A minibinder for thymidylate synthase ThyX

ThyX is a flavin-dependent enzyme that many microbes use to make thymidylate for DNA. The site considered here combines an exposed loop, which offers both hydrophobic side chains and backbone hydrogen-bonding groups, with neighboring helices rich in charged and aromatic residues.

Target sequence: MEIEVIRKSSWIDVCNAARFTRRMPPINHEPSNKFKEQIIRAEHSPLRELRFEVKIMDVPYWVMGHFVRHVHAQPYVSTSRPDVTKSGLDRNEMKQGEEVNLMLSLNAQELINISKVRLCTNASKETRKVWNGVISKLADIEPILAKYCVPSCLYRGFCPEIKSCHYEKSREFETRRHDYIYKTNKGEQ

Starting binder, 63 residues: MSNRKLKTKEEYLAAIRSAKSLKELFAISRQIRKNRGKFSHADLMEIGDVNHRPSFQQADRER

Structure prediction before any mutation:
């Protein structure tokens, strides 16, 4: 399985969307990390101008099915199966044909929203592994944004579901929540 | 009255907004986790949104 994350727009686009709503002239320089933190933390609508392509190669079909249900991510799917003609009638190679390639076209807010759901302990282990891989690649190019891509319980400090799993009772959870608040309330990276 | 048991959504929101330390914030969060069944999903989401962005006057200026 191979994962790529490509940013398709800029923080200048985000900032100019925000400035338009305030009747301010556009800028042509990268905004500050403080601005980025403020927009992300507030989940302000201009954040949606930061666009990405996420490519996940050779993912199980049923795992791909979990990601395509996110209505604000545009999915594109292709088979990763070997050419059956070249492989002949070898039935053992048909098991590999259950894997697909997935590309998601989405914005920064949707990266955060998917993370709240798909990094949760209630998501399947395989789905969490794939999405953790996506966020790891995102961190290489957008480290400020990536630190907000956490499961809902870490984001909120508790599970918002009426019937929760036991993760929020663990010592690991308390450590990660402390780290999350510390990193997201310092204002800059 | 120094009642440590918060009951209503509005009491939780007020307590989170007035928290002065991480220790105080985590104590409120533990109380929410104990009393989850007393709230609707929408109320838990609203409380969580405020608990995501604490307004520590002292913490915001430290470090």
């Amino acid at each position: 399985m191979e994962i790529e994350v490509i940013r398709k727009s800029s923080w200048i686009d985000v900032c100019n969307a925000a400035r338009f709503t305030r009747r301010m002239p556009p800028i042509n320089h990268e905004p500050s990390n403080k601005f980025k933190e403020q927009i992300i933390r507030a989940e302000h609508s201009p954040l949606r101008e930061l666009r990405f392509e996420v490519k996940i190669m050779d993912v199980p079909y049923w795992v791909m099915g979990h990601f395509v249900r996110h209505v604000h991510a545009q999915p594109y799917v292709s088979t990763s199966r070997p050419d059956v003609t070249k492989s002949g009638l070898d039935r053992n190679e048909m098991k590999q044909g259950e894997e697909v390639n997935l590309m998601l076209s989405l914005n920064a807010q949707e990266l955060i929203n998917i993370s709240k759901v798909r990094l949760c302990t209630n998501a399947s282990k395989e789905t969490r592994k794939v999405w953790n891989g996506v966020i790891s690649k995102l961190a290489d190019i957008e480290p400020i944004l990536a630190k907000y891509c956490v499961p809902s319980c870490l984001y909120r400090g508790f599970c918002p579901e009426i019937k929760s799993c036991h993760y929020e009772k663990s010592r690991e959870f308390e450590t990660r929540r402390h780290d999350y608040i510390y990193k997201t309330n310092k204002g800059e990276q | 009255m120094s009642n440590r048991k918060l009951k209503t959504k509005e009491e939780y929101l007020a307590a989170i907004r007035s928290a002065k330390s991480l220790k105080e914030l985590f104590a409120i969060s533990r109380q929410i986790r104990k009393n989850r069944g007393k709230f609707s999903h929408a109320d838990l989401m609203e409380i969580g949104d405020v608990n995501h962005r604490p307004s520590f006057q002292q913490a915001d200026r430290e470090r």

Nothing here is measured; every structure and every effect is a prediction.

In the starting complex, binder Ile32, Leu44 and Ile47 gather around Phe158 of the target loop, while binder His41, Leu44 and Met45 cover target Pro160. Binder Arg33, Arg36 and Asp49 form salt bridges with target Glu174, Glu168 and Arg156, respectively. Each design is made from, and compared with, the current lead, which at first is the starting binder.

When Arg4Lys/Met45Gln is modeled, the complex is destabilized. Binder position 4 lies in a loop and makes no lasting target contact with either side chain. Met45, in binder helix 3, rests against target Arg156 and Pro160 and hydrogen-bonds to that arginine through its backbone, whereas glutamine only grazes the pair. Losing this nonpolar cover is the likelier cause, although the paired swaps leave that open.

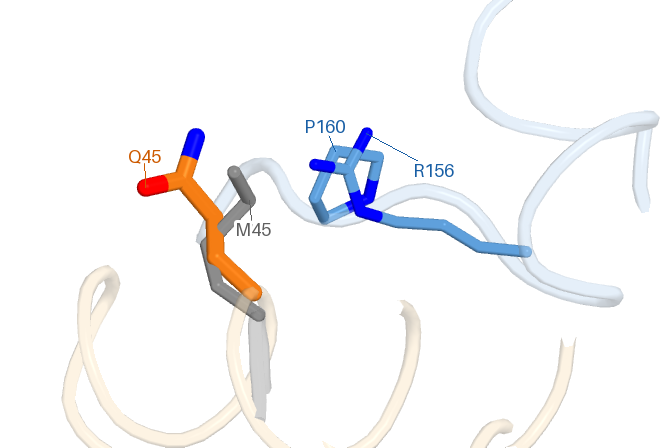
Binder Met45Gln beside target Arg156 and Pro160, with the old side chain gray, the new one orange and target residues blue. These views use one predicted model apiece and draw its polar contacts as dashes; the text goes by what most predictions agree on, which may be fewer bonds.

Arg33Pro/Gly48Ala seems to diminish predicted affinity. Arg33, in binder helix 2, supplements its salt bridge with a hydrogen bond to the backbone of target Gly157 and packing against Phe158 and Glu168. Gly48, in helix 3, brushes target Arg156 and Phe158. The variant cannot be placed reliably, so its contacts are unknown. Proline removes the charge and tends to disrupt helices, but alanine may contribute too.

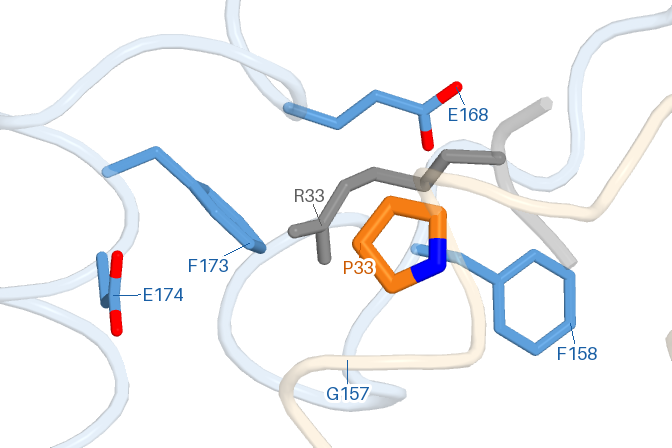
Binder Arg33Pro with target Gly157, Phe158, Glu168, Phe173 and Glu174.

According to the calculation, Asp49Asn/Arg53Glu appears to compromise binding. Both swaps are in binder helix 3. Asn49 keeps only a hydrogen bond where aspartate has a salt bridge with target Arg156. Glu53 still lies against target Arg41 and adds a salt bridge to it. The new ion pair may not repay the loss of the old one, though neither swap is tested alone.

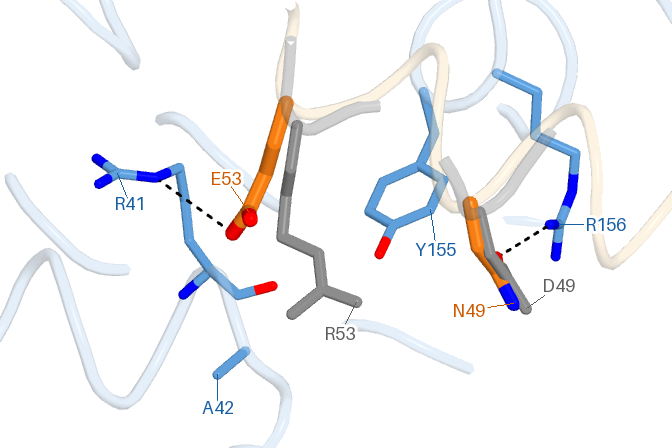
Binder Asp49Asn/Arg53Glu with target Arg41, Ala42, Tyr155 and Arg156.

The prediction for Leu44Phe is strongly affinity-reducing. Leu44, in binder helix 3, fits against both Phe158 and Pro160 of the target, and with phenylalanine no dependable bound arrangement emerges. Both side chains are hydrophobic, so the problem is probably shape: a larger, rigid ring may not fit the space that leucine fills.

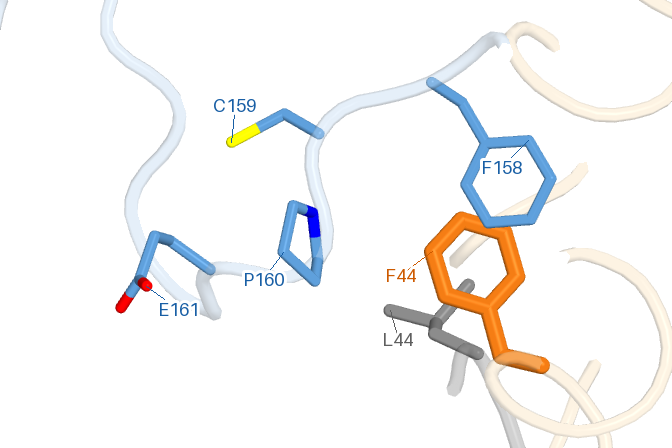
Binder Leu44Phe with target Phe158, Cys159, Pro160 and Glu161.

The binder with Met45Leu roughly matches the current lead in computed binding, and the swap is not kept. Leucine preserves the backbone hydrogen bond to target Arg156 and the contact with Pro160. It gives up packing against Arg156, and binder Pro54 loses touch with target Ile181. This position apparently accepts another aliphatic side chain that can cover the target proline.

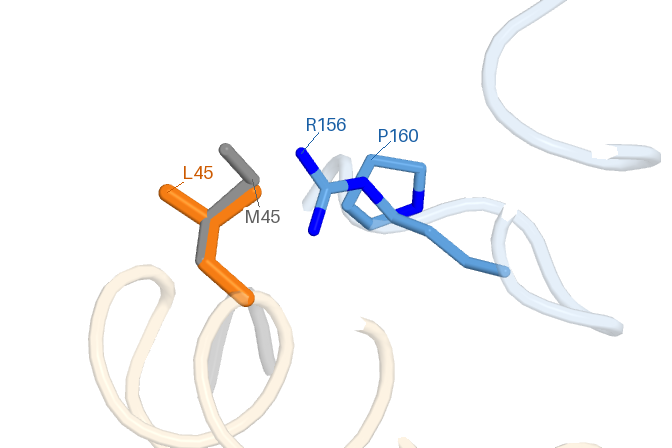
Binder Met45Leu with target Arg156 and Pro160.

Modeling Phe26Tyr/Arg33Gly gives a less stable complex. In binder helix 2, Tyr26 retains the ring's contacts with target Arg177 and His178 and adds a hydrogen bond to the histidine. Gly33 reduces the arginine's whole network to a faint touch on target Glu168. That loss plausibly outweighs the added bond, consistent with the earlier design lacking Arg33, although each carries a second swap.

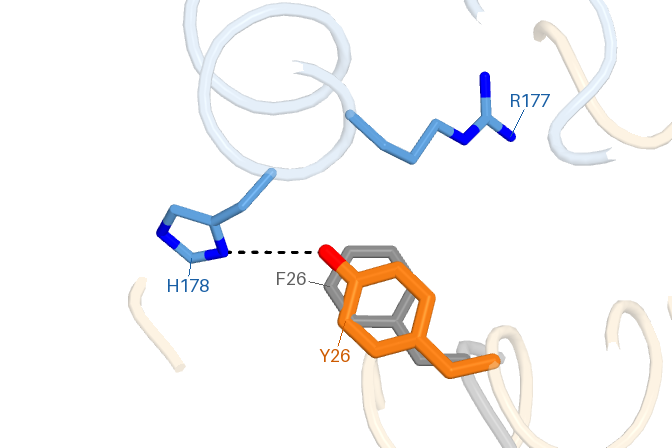
Binder Phe26Tyr with target Arg177 and His178.

Leu25Ile/His41Met seems to lower the expected affinity. Leu25, in binder helix 2, scarcely reaches target Arg177. His41, in helix 3, leans on target Pro160 and hydrogen-bonds to its backbone. The variant's position on the target is uncertain. Methionine cannot donate a side-chain hydrogen bond, and isoleucine suits helices less well than leucine, so either swap could be responsible.

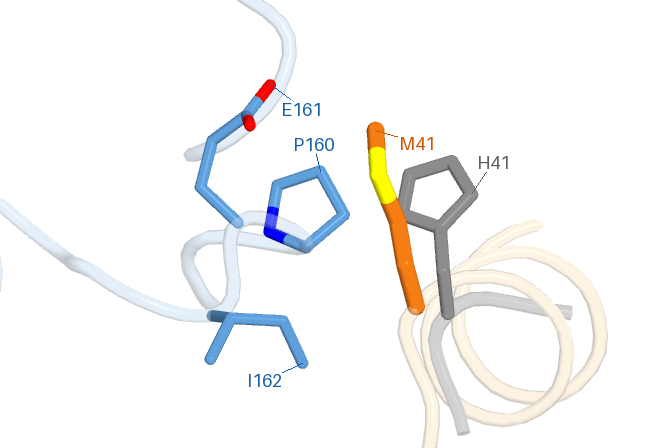
Binder His41Met with target Pro160, Glu161 and Ile162.

In the calculation, Arg53Asp/Ser55Asp appears to boost binding, and this design becomes the current lead. In binder helix 3, Asp53 stays against target Arg41 and turns a meeting of like charges into a salt bridge. Position 55 has no persistent target contact before or after. Elsewhere, binder Leu22 gains packing and a backbone hydrogen bond with target Tyr182, and binder His41 bonds to target Glu161, while binder His52 loses packing against target Arg41 and Tyr148.

The charge reversal is an appealing explanation, but it is not isolated. Glu53 forms the same bridge in a design that fares worse, perhaps because that design also lacks Asp49.

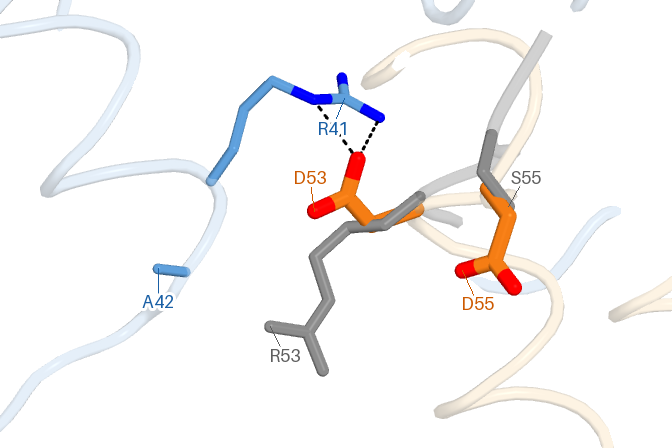
Binder Arg53Asp/Ser55Asp with target Arg41 and Ala42.

Ile32Met/His41Ser is predicted to be sharply affinity-reducing. In the current lead, Ile32 of helix 2 presses on target Phe158, while binder His41 meets target Pro160 and hydrogen-bonds to Glu161. No trustworthy complex is obtained for the variant. Serine may be too short to replace histidine, but two holds on the same loop change together here.

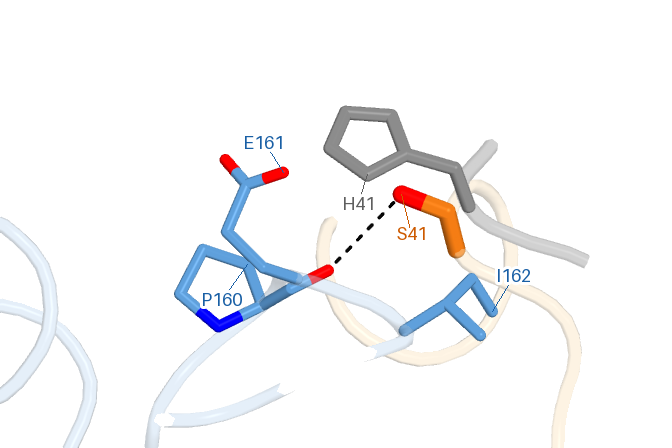
Binder His41Ser with target Pro160, Glu161 and Ile162.

The binder with Met45Gln alone falls far short of the current lead in predicted binding. Methionine's contacts with target Arg156 and Pro160 cannot be compared with glutamine's, because the variant has no well-defined placement. Glutamine is similar in length but ends in a polar amide. Since leucine is tolerated, the position seems to need nonpolar character more than methionine itself.

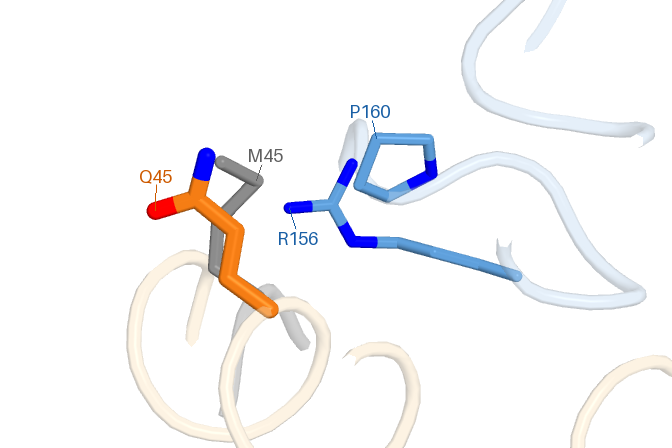
Binder Met45Gln with target Arg156 and Pro160.

When Ile32Met is modeled by itself, the complex is greatly destabilized. Isoleucine sits against target Phe158, whereas the methionine variant finds no convincing fit. A compact, branched side chain may support the ring better than a long, flexible one. This swap could suffice to explain the Ile32Met/His41Ser result, so the serine's own effect remains unknown.

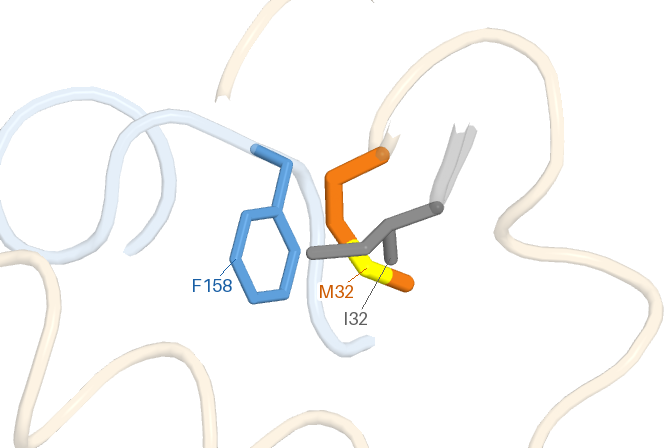
Binder Ile32Met with target Phe158.

Lys5Leu/Leu6Phe seems to leave predicted affinity about intact, and the current lead is retained. Both positions lie in a loop near the binder's amino terminus, and neither the old nor the new residues engage the target steadily. Binder Leu22 loses its backbone hydrogen bond to target Tyr182 at little apparent cost. The added hydrophobic surface presumably gains nothing because it has no partner.

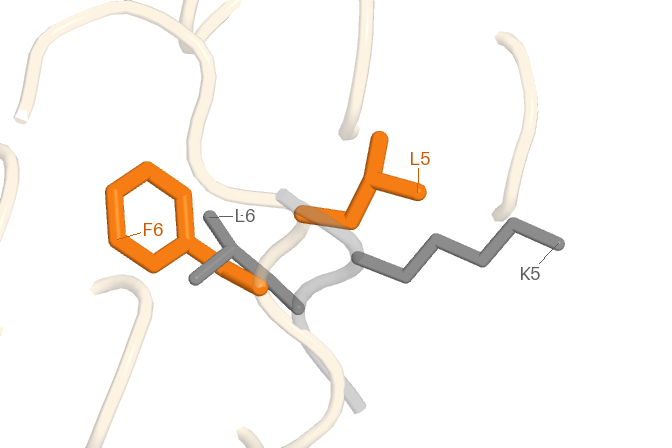
Binder Lys5Leu/Leu6Phe, with no target residue near enough to be drawn.

As computed, His52Gln appears to compromise binding severely. His52, in binder helix 3, lies against target Tyr155 and Tyr180 and hydrogen-bonds with Tyr180 and Arg41. Glutamine keeps those bonds and the Tyr155 contact but loses the packing against Tyr180. The bond from binder Leu22 to target Tyr182 also disappears, though the preceding design tolerates that. The flat imidazole ring may therefore matter beyond its hydrogen bonds, but these modest changes only partly explain so large a drop.

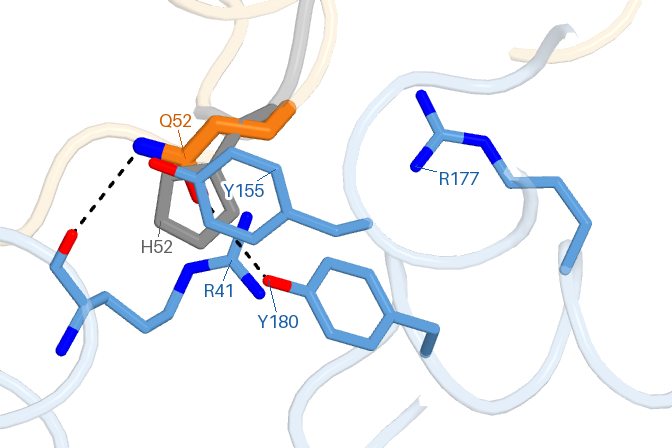
Binder His52Gln with target Arg41, Tyr155, Arg177 and Tyr180.

The prediction for Pro54Ile is strongly affinity-enhancing, and this design becomes the current lead. Pro54, in binder helix 3, touches target Ile181, yet isoleucine has no sustained target contact. Instead, the binder shifts. Its Phe26 trades target Arg177 for Ile181, and its Arg30 gains packing and a salt bridge with target Glu174. Its Leu22 loses contact with target His178 and the backbone bond to Tyr182.

The benefit thus looks indirect. Proline lacks the backbone amide hydrogen that a regular helix needs, so replacing it may let helix 3 settle better along the target.

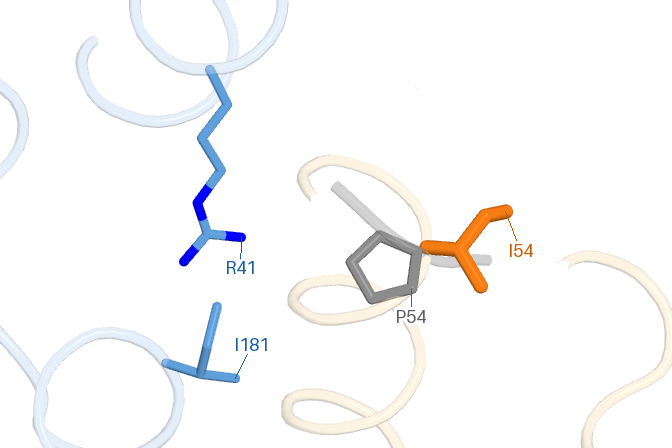
Binder Pro54Ile with target Arg41 and Ile181.

The binder with Gly48Glu is predicted to underperform the current lead by a wide margin. Gly48, in helix 3, only skims target Arg156 and Phe158, and the variant cannot be positioned with confidence. Glutamate might seem a natural partner for the nearby arginine, but there may be no room for it. Crowding would also fit the earlier design containing Gly48Ala.

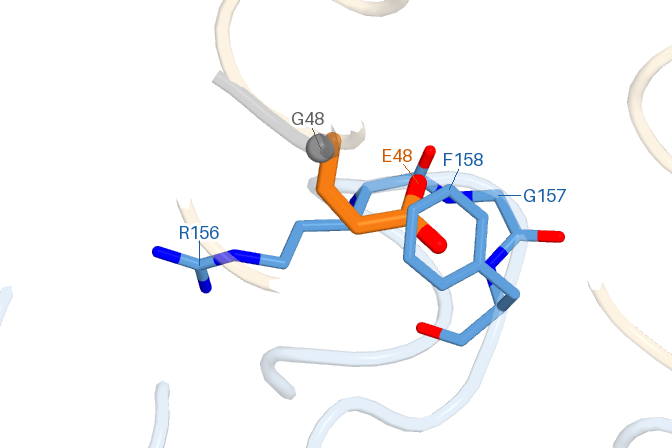
Binder Gly48Glu, overlaid on the earlier design's pose, with target Arg156, Gly157 and Phe158.

The best design overall carries Arg53Asp/Pro54Ile/Ser55Asp. It is predicted to bind far better than the starting binder, with a confidently modeled interface. Its carboxy-terminal stretch now takes part: binder Asp55 and Asp60 form salt bridges with target Arg177 and Arg41, respectively, and binder Phe56 nestles among target Arg41, Lys147, Tyr148, Tyr180 and Ile181. Binder Ala59 meets target Ile181, and binder Arg63 bonds to the backbone of target Ile181 and Tyr182. Binder Asp53 is no longer among the steady contacts.

Final binder sequence: MSNRKLKTKEEYLAAIRSAKSLKELFAISRQIRKNRGKFSHADLMEIGDVNHDIDFQQADRER

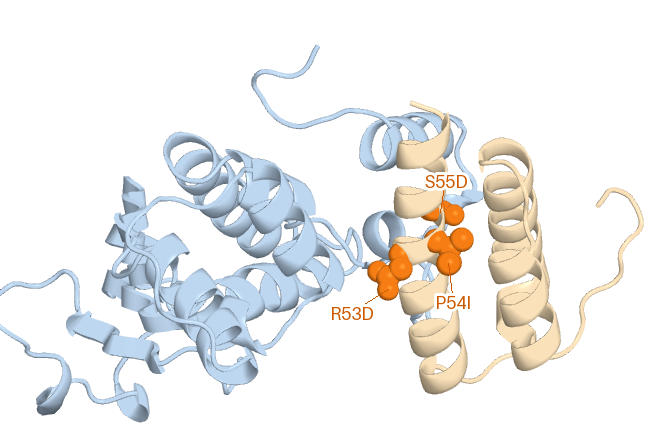
The whole final complex, with the target pale blue, the binder pale orange and side chains that differ from the start as orange spheres.

Against this target, the predictions favor a closely fitted nonpolar surface around target Phe158 and Pro160, built from binder Ile32, Leu44, Ile47 and methionine or leucine at 45, with glycine at 48. They favor a histidine ring at binder position 52 against target Tyr155 and Tyr180. Less directly, they support matched charges, with binder arginines 30, 33 and 36 facing target Glu174 and Glu168, and binder acids facing target Arg156, Arg177 and Arg41. They also prefer isoleucine to proline at binder position 54, in an arrangement where binder Leu22, Phe26 and Phe56 surround target Ile181. They argue against an aromatic ring at binder position 44, methionine at 32, glutamine at 45 or 52, glutamate at 48 and, with less certainty, giving up Arg33, His41 or Asp49.